The surface covered by this nanobody, on a EutP/PduV family GTP-binding protein from Enterococcaceae, consisted mainly of a strand and the helices flanking it, with hydrophobic side chains lying among charged and polar ones.

Target sequence: MKKRILIVGPNQKHNILIAEAIEHTNRPIRKVANISYTDETIIVPSAYLESPWMHKHIISLQQNASKVLFLVPIPSSKKTYPPNFAHVLRVPVIGVAIYETKENRIAQQQMAKKILEEIGCTTQQVFLDLDNEEIRVFAEKIR

Starting nanobody: QVQLVESGGGLVQPGRSLRLSCAASGYTDGFDLMAWYRQAPGKQRELVASINFVDSADYADSVKGRFTISRDNGKNTVYLQMNSLKPEDTAVYYCNVVSFDYWGQGTQVTVSS

Predicted complex (target, then binder):
Amino acid sequence: MKKRILIVGPNQKHNILIAEAIEHTNRPIRKVANISYTDETIIVPSAYLESPWMHKHIISLQQNASKVLFLVPIPSSKKTYPPNFAHVLRVPVIGVAIYETKENRIAQQQMAKKILEEIGCTTQQVFLDLDNEEIRVFAEKIR
Amino acid sequence: QVQLVESGGGLVQPGRSLRLSCAASGYTDGFDLMAWYRQAPGKQRELVASINFVDSADYADSVKGRFTISRDNGKNTVYLQMNSLKPEDTAVYYCNVVSFDYWGQGTQVTVSS
């Protein structure tokens, strides 16, 4: 059975944007309240992170995945992942910090690194601007 | 296993230039955020410049316009061109792969007359 890239994050617009880049398709991915399967991705609704009982669903989805992306908006004003959540998964987890602005980049990098470490993403970290070229290159390399 | 080797430090007069090099080996993908940090005696280590996998660079305010970070095409070597050096730039400069928290041993830069 074909394995997909599992996409998890608190901002559904980011989740969809990354998924669309991985799909290399002209069709937009619609926001839905449920887990979405595309040809190359599994998209977890951002609300799943807000509910601890839904975390078990995220964990079980790894059976259908070759790798997992934990997306983290920067700056972030609230905790959305359980501590060390990446460690409960057995497939590779890539922590992806997504910068929403160019301002205060030194502080943003420090914040991003701290958040990624807290959620257990210590060895596979990516730092992206919301920039079409960076997202495209990232998507090509992980596909 | 990542290895980082810094070079290019030295003693220079104010207003002169230096170019630091960092050769990195052993890391696994092309996504890494490469950075130069510095630490002056008695101070905390501070981020000076960073460059990502698409050559987008960011700088501390204290060095903007004077320092330029760059990367060799297709190679794991990162450079820091430091122009218009000031005494307050005196520090040990460290190369770092931010994703893996790997550090080199550092190279001393001393700016004094």
């Amino acid at each position: 059975m074909k394995k997909r890239i599992l996409i998890v994050g608190p901002n559904q617009k980011h989740n969809i944007l990354i998924a669309e880049a991985i799909e290399h398709t002209n069709r937009p991915i619609r926001k839905v309240a449920n887990i979405s399967y595309t040809d190359e991705t599994i998209i977890v609704p951002s609300a799943y992170l807000e509910s601890p009982w839904m975390h078990k669903h995220i964990i079980s989805l790894q059976q259908n995945a070759s790798k997992v992306l934990f997306l983290v908006p920067i700056p972030s004003s609230k905790k959305t992942y359980p501590p060390n959540f990446a460690h409960v998964l057995r497939v590779p987890v890539i922590g992806v910090a997504i910068y929403e602005t160019k301002e205060n980049r030194i502080a943003q990098q420090q914040m991003a690194k701290k958040i990624l470490e807290e959620i257990g993403c210590t060895t596979q970290q990516v730092f992206l601007d919301l920039d079409n070229e960076e997202i495209r290159v990232f998507a090509e390399k992980i596909r | 296993q990542v290895q980082l080797v810094e070079s290019g430090g030295g003693l220079v007069q104010p207003g002169r230039s230096l170019r630091l090099s960092c050769a990195a080996s052993g890391y696994t993908d092309g996504f890494d955020l490469m950075a130069w940090y510095r630490q002056a005696p008695g101070k905390q280590r501070e981020l000076v410049a960073s460059i990502n996998f698409v050559d987008s660079a960011d700088y501390a305010d204290s060095v903007k316009g004077r320092f330029t970070i760059s990367r060799d095409n297709g190679k794991n070597t990162v450079y820091l061109q430091m122009n218009s050096l000031k005494p307050e730039d005196t520090a040990v400069y460290y190369c770092n792969v931010v994703s893996f928290d790997y550090w080199g041993q550092g190279t001393q830069v001393t700016v004094s007359s």

All structures and outcomes here came from computational prediction, not from an assay. Each mutant was compared with the parent sequence, meaning the best design up to that point. Replacements are always in the binder, and numbering runs sequentially along each chain instead of following an antibody scheme.

## Mutant 1: S56R + F100R

Here's what S56R + F100R did to this binder: it raised predicted affinity. In CDR2, S56 had only grazed target D129 and E134, whereas the longer, positive arginine formed salt bridges with both, despite lying near target R105. In CDR3, position 100 traded packing against target T123 for a hydrogen bond to its backbone. Either replacement may have helped, and both were carried forward.

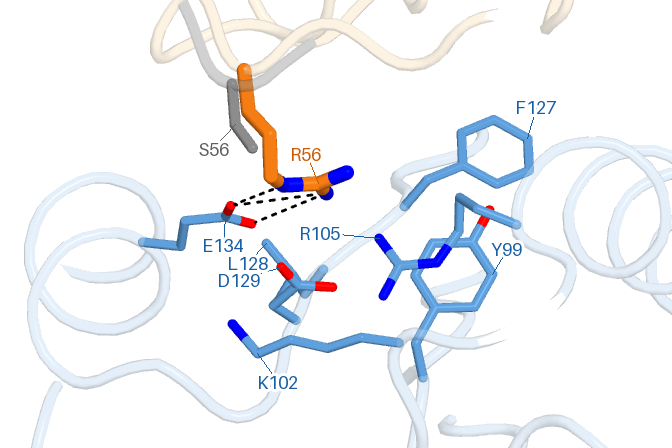
S56R near target R105, D129 and E134, with the old side chain in gray, the new one in orange and target residues in blue. In every panel, a dashed line is a polar contact in that particular model; the description keeps to bonds found in a majority of the models.

## Mutant 2: G30I + V54A + V98F

The change was G30I + V54A + V98F, and the computed verdict was stabilizing for binding. In CDR3, F98 kept valine's contacts with target K113 and F127, including a backbone hydrogen bond to K113, and its larger ring also reached Q109 and Q110. In CDR1, I30 settled against target K141, while A54 in CDR2 let go of target V137.

Binder N52 and R56 gained hydrogen bonds to the target F127 backbone, although R56 lost its bridge to target D129. Fuller packing plausibly explained the gain, and all three replacements were kept.

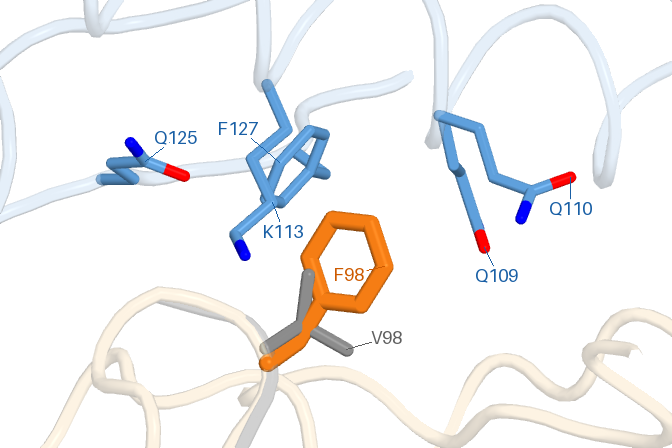
V98F beside target Q109, Q110, K113 and F127.

## Mutant 3: D32G + A54K + R100K

Against the parent sequence, D32G + A54K + R100K lost heavily on predicted affinity. K54 gained a salt bridge with target E133, but its neighbours suffered: N52 lost its bond to the target F127 backbone, and F53 lost contact with target V126 and K141. G32 and K100 hardly met the target. The lysine may have displaced CDR2, or the glycine may have loosened CDR1.

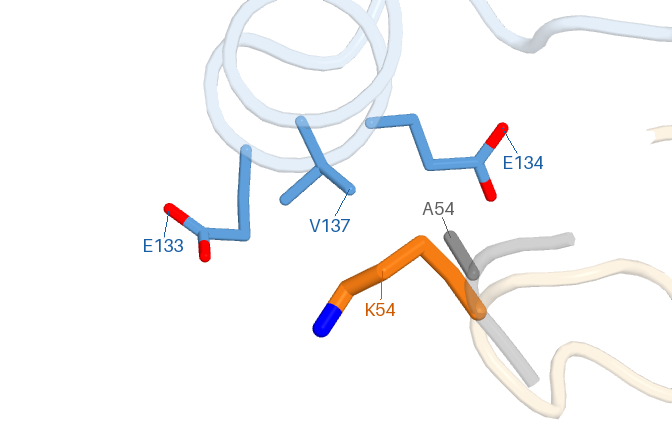
A54K beside target E133, E134 and V137.

## Mutant 4: F53D + D58N

F53D + D58N sharply lowered predicted affinity. No reliable pose emerged, leaving only the old CDR2 contacts to interpret. F53 had lain in a largely hydrophobic patch including target V126, L128, V137 and F138, while D58 had touched target R105 and I106 and hydrogen-bonded to Q109. Burying a carboxylate where the ring had been was probably costly, though D58N may have contributed.

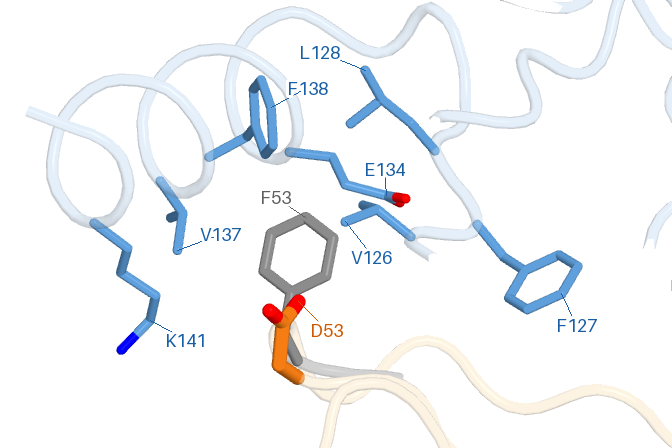
F53D laid onto the parent's pose, near target V126, L128, V137 and F138.

## Mutant 5: N52R + Y59F

For N52R + Y59F, the modelled verdict was neutral for binding. Position 52 exchanged hydrogen bonds to target E134 and the F127 backbone for salt bridges with D129 and E134 and packing on F127. Its charge also approached target R105, so gains and costs may have cancelled. Either ring at position 59 only brushed target I106. The parent sequence stayed.

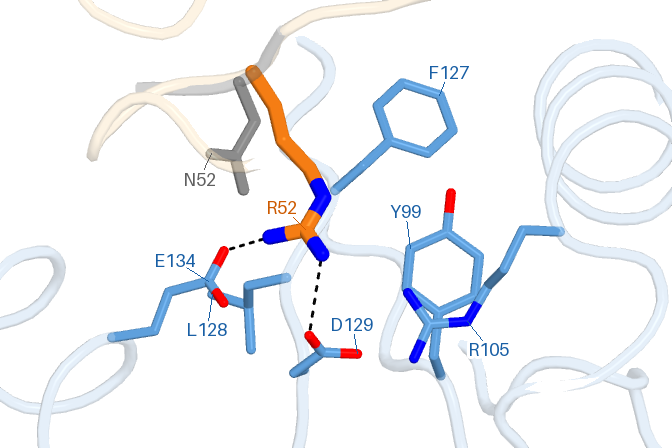
N52R among target R105, F127, D129 and E134.

## Mutant 6: F53I + D58L + S99N

Compared with the parent sequence, F53I + D58L + S99N lost on expected affinity. I53 held much of the hydrophobic patch but no longer reached target V126 or E134. L58 could not make aspartate's hydrogen bond to target Q109, and N99 rested against target Q125 as serine had. Reduced coverage and lost polar contacts, including the bond from N52 to the target backbone, were likely causes.

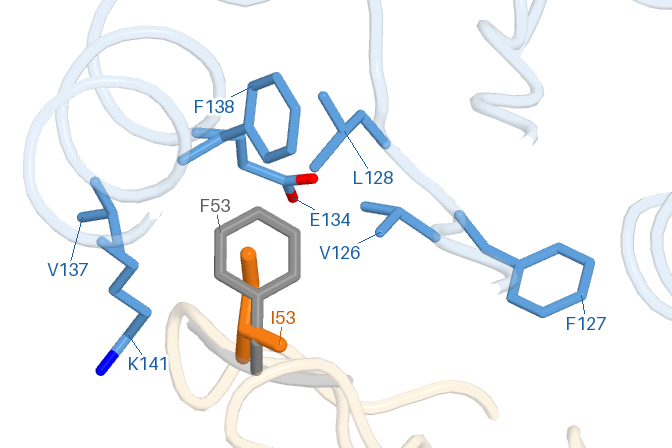
F53I facing target V126, L128, V137 and F138.

## Mutant 7: F31A + F98W

Here's what F31A + F98W did: it greatly lowered computed affinity. In CDR1, F31 had covered target V126, F138, K141 and I142. Alanine was too short to do so, and neighbouring I30 also came away from target K141. W98 retained most of phenylalanine's contacts but lost target Q110. The uncovered patch looked damaging, although tryptophan's bulk could also have mattered.

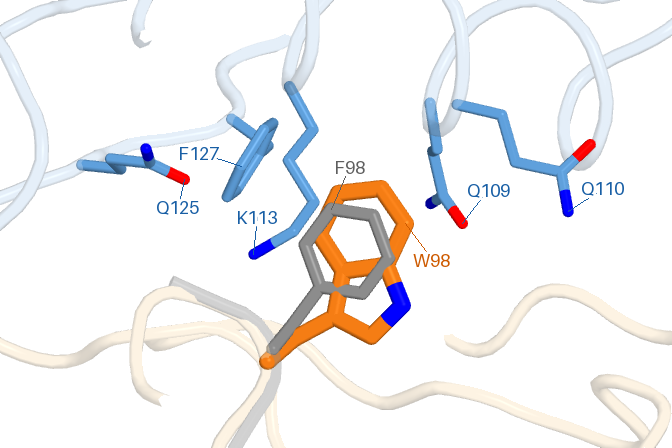
F98W beside target Q109, Q110, K113 and F127.

## Mutant 8: I30D + F31L

The predicted verdict on I30D + F31L was stabilizing for binding. D30 still lay against target K141 and added a salt bridge to it. L31 gave up target I142 but preserved the contacts with V126, F138 and K141. The charge pair or a more comfortable fit for leucine could have accounted for the gain. Both entered the parent sequence.

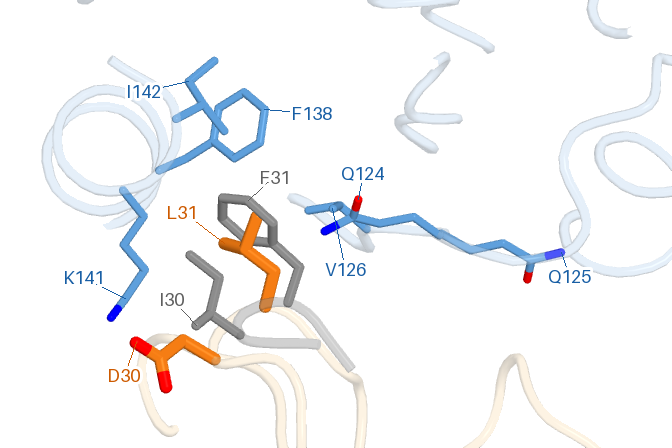
I30D + F31L near target V126, F138, K141 and I142.

## Mutant 9: L33F + D101N

Against the new parent sequence, L33F + D101N lost by a wide margin on predicted affinity. In CDR1, F33 touched target Q109 and F127 just as leucine had. In CDR3, D101 had lacked a steady partner, and N101 merely skimmed target K113. These contacts did not explain the drop.

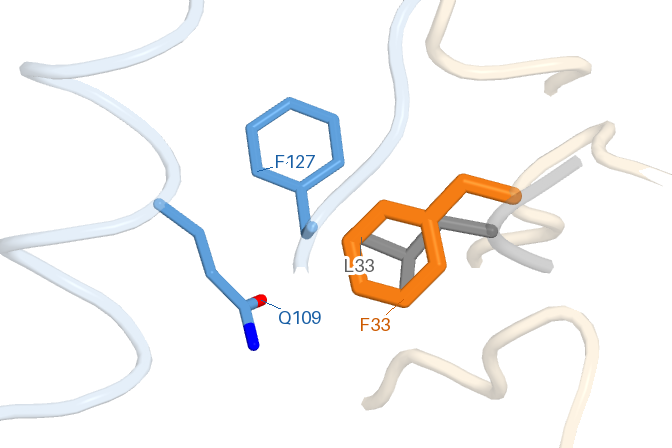
L33F next to target Q109 and F127.

## Mutant 10: D30I + A54V + S99T

D30I + A54V + S99T lowered this binder's modelled affinity. I30 forfeited the salt bridge with target K141, V54 regained target V137, and T99 remained on target Q125. Elsewhere, hydrogen bonds from D29 to target Q124 and from N52 to the target F127 backbone disappeared, as did F53's contact with target V126. The branched side chains may have nudged the loops out of place.

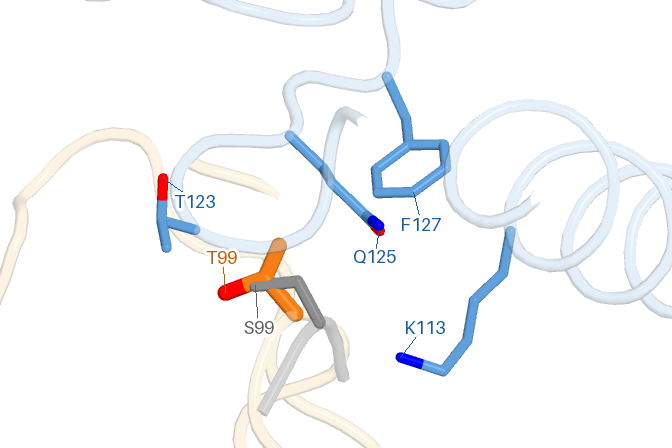
S99T near target K113, T123, Q125 and F127.

## Mutant 11: D29S + L31F + N52L

The change was D29S + L31F + N52L, with a computed verdict of strongly destabilizing for binding. The binder could not be placed with confidence. In the parent sequence, D29 had hydrogen-bonded to target Q124, and N52 to target E134 and the F127 backbone. Since earlier designs had accommodated F31, my main suspect was L52, whose side chain cannot hydrogen-bond, but it was never tested alone.

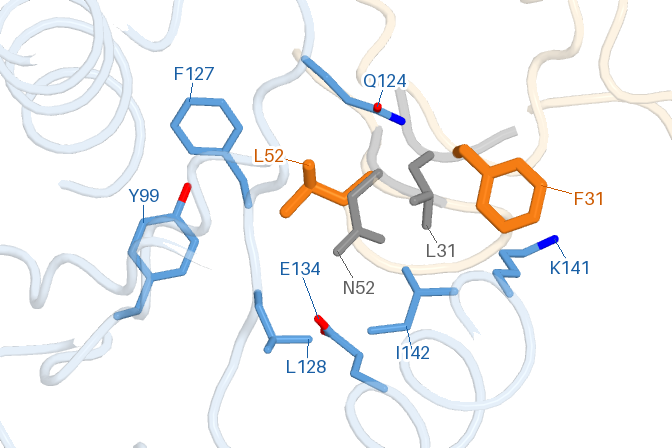
L31F + N52L laid onto the parent's pose, near target F127, E134, K141 and I142.

## Mutant 12: D29F + L33F

D29F + L33F fell far behind the parent sequence on predicted affinity. F29 lost the hydrogen bond to target Q124 and found no stable substitute. F33 again contacted target Q109 and F127, while framework L47 lost target Q110. With L33F now shared by two large drops, its ring seemed a poor fit for that space.

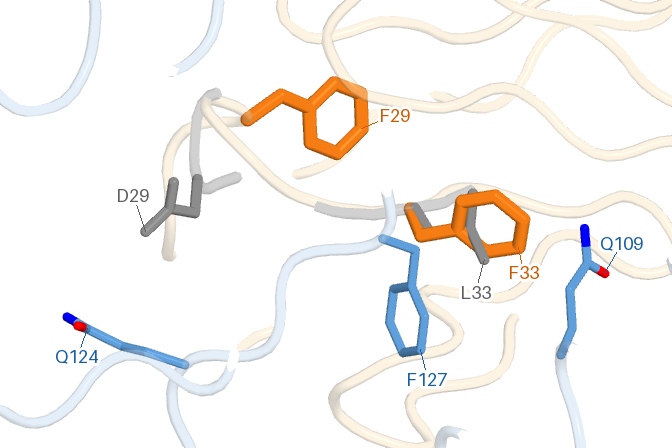
D29F + L33F with target Q109, Q124 and F127.

## Mutant 13: L31V + F98W

Here's what L31V + F98W did: it cut expected affinity steeply. V31 kept leucine's partners, and W98 even added packing and a hydrogen bond with target Q125, although binder L33 lost target Q109. The contacts hardly accounted for so large a loss. Valine may have packed more loosely, or tryptophan may have crowded its neighbours.

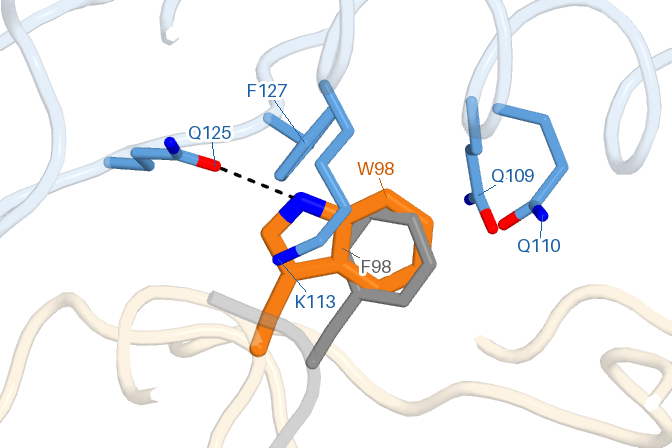
F98W among target Q109, K113, Q125 and F127.

## Mutant 14: D29F + D30I

For D29F + D30I, the predicted verdict was neutral for binding, and the parent sequence stayed. Both the hydrogen bond to target Q124 and the salt bridge to target K141 vanished, though I30 still leaned on that lysine. These polar contacts therefore appeared dispensable, perhaps because water competed for them. By inference, F31L mattered more in mutant 8, A54V or S99T in mutant 10, and L33F in mutant 12.

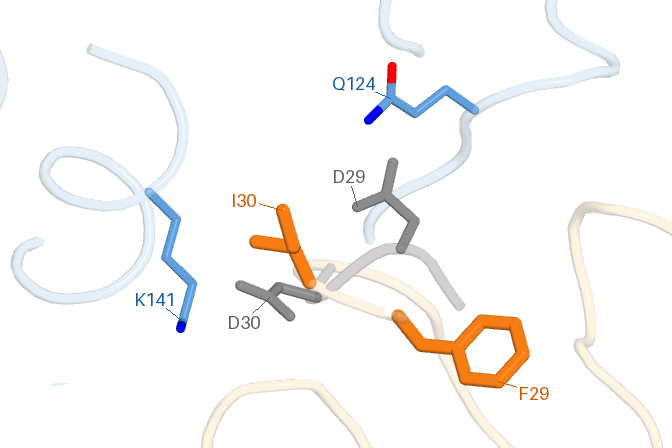
D29F + D30I beside target Q124 and K141.

## Mutant 15: F53Y + F98L

Against the parent sequence, F53Y + F98L lost badly on computed affinity. Y53 gained a hydrogen bond to the target E134 backbone but lost target K141. L98 no longer reached target Q109 or Q110, and binder L33 also slipped off Q109. A hydroxyl in a hydrophobic patch, thinner packing at 98, or both could have been responsible.

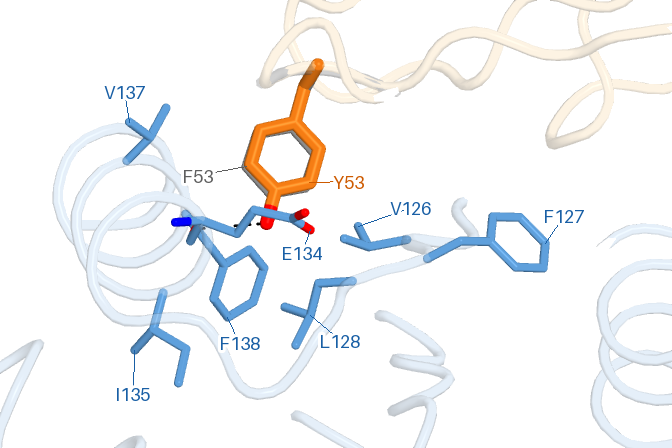
F53Y facing target V126, L128, E134 and F138.

## Mutant 16: S50N + N52S + F98V

S50N + N52S + F98V reduced predicted affinity. In CDR2, N50 preserved the hydrogen bond to target Q109, although D58 lost its own. The short S52 made neither of asparagine's hydrogen bonds, and V98 gave up packing against target Q110 and K113. Shortening those two side chains probably outweighed the new contacts from framework Y37 and L47 to target Q109.

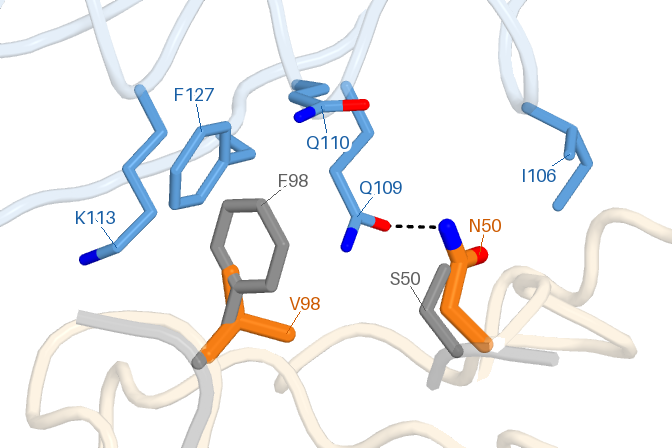
S50N + F98V near target Q109, Q110, K113 and F127.

## Mutant 17: L31D + F98W

The modelled verdict on L31D + F98W was severely destabilizing for binding, and no trustworthy pose was found. L31 had rested against target V126 and F138, where a charged aspartate would presumably pay heavily for shedding water. Tryptophan again replaced the ring lying against target K113 and F127, and may have shared the blame.

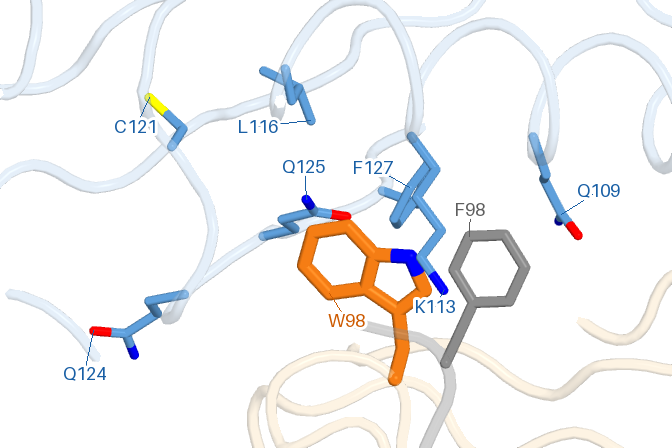
F98W laid onto the parent's pose, near target Q109, K113, Q125 and F127.

## What the predictions favored

The best design was mutant 8, predicted to bind far better than the start and modelled with a confident interface. Overall it carried G30D + F31L + V54A + S56R + V98F + F100R.

Final sequence: QVQLVESGGGLVQPGRSLRLSCAASGYTDDLDLMAWYRQAPGKQRELVASINFADRADYADSVKGRFTISRDNGKNTVYLQMNSLKPEDTAVYYCNVFSRDYWGQGTQVTVSS

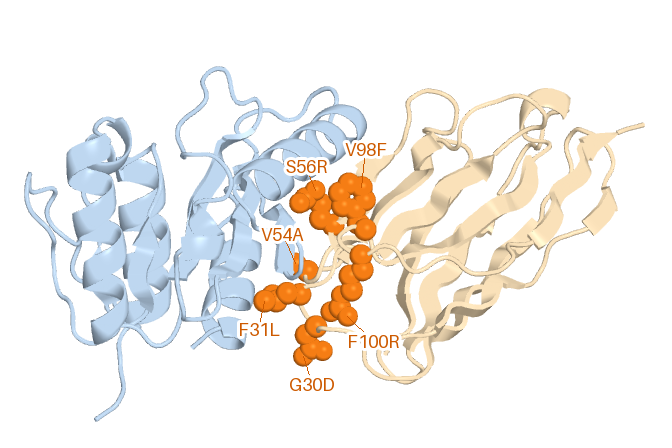
The final complex, with the target in pale blue, the binder in pale orange and side chains differing from the start as orange spheres.

Because replacements always came in groups, preferences at single positions remained inferences. The predictions favored closely sized hydrophobic side chains: L31 and F53 on the patch around target V126 and F138, L33 against target Q109 and F127, and F98 spanning target Q109, Q110, K113 and F127. Around these they favored a hydrogen-bonding residue at 52 (asparagine, with arginine tolerated), a small alanine at 54, arginine at 56 facing target D129 and E134, and aspartate at 58 near target R105 and Q109. The aspartates at 29 and 30 appeared optional.

The predictions disfavored mutants with a charge at 31 or 53, a shrunken side chain at 31, isoleucine or tyrosine at 53, leucine or serine at 52, phenylalanine at 33, or either tryptophan or a smaller aliphatic residue at 98. An extra salt bridge or hydrogen bond did not rescue designs that disturbed this central packing.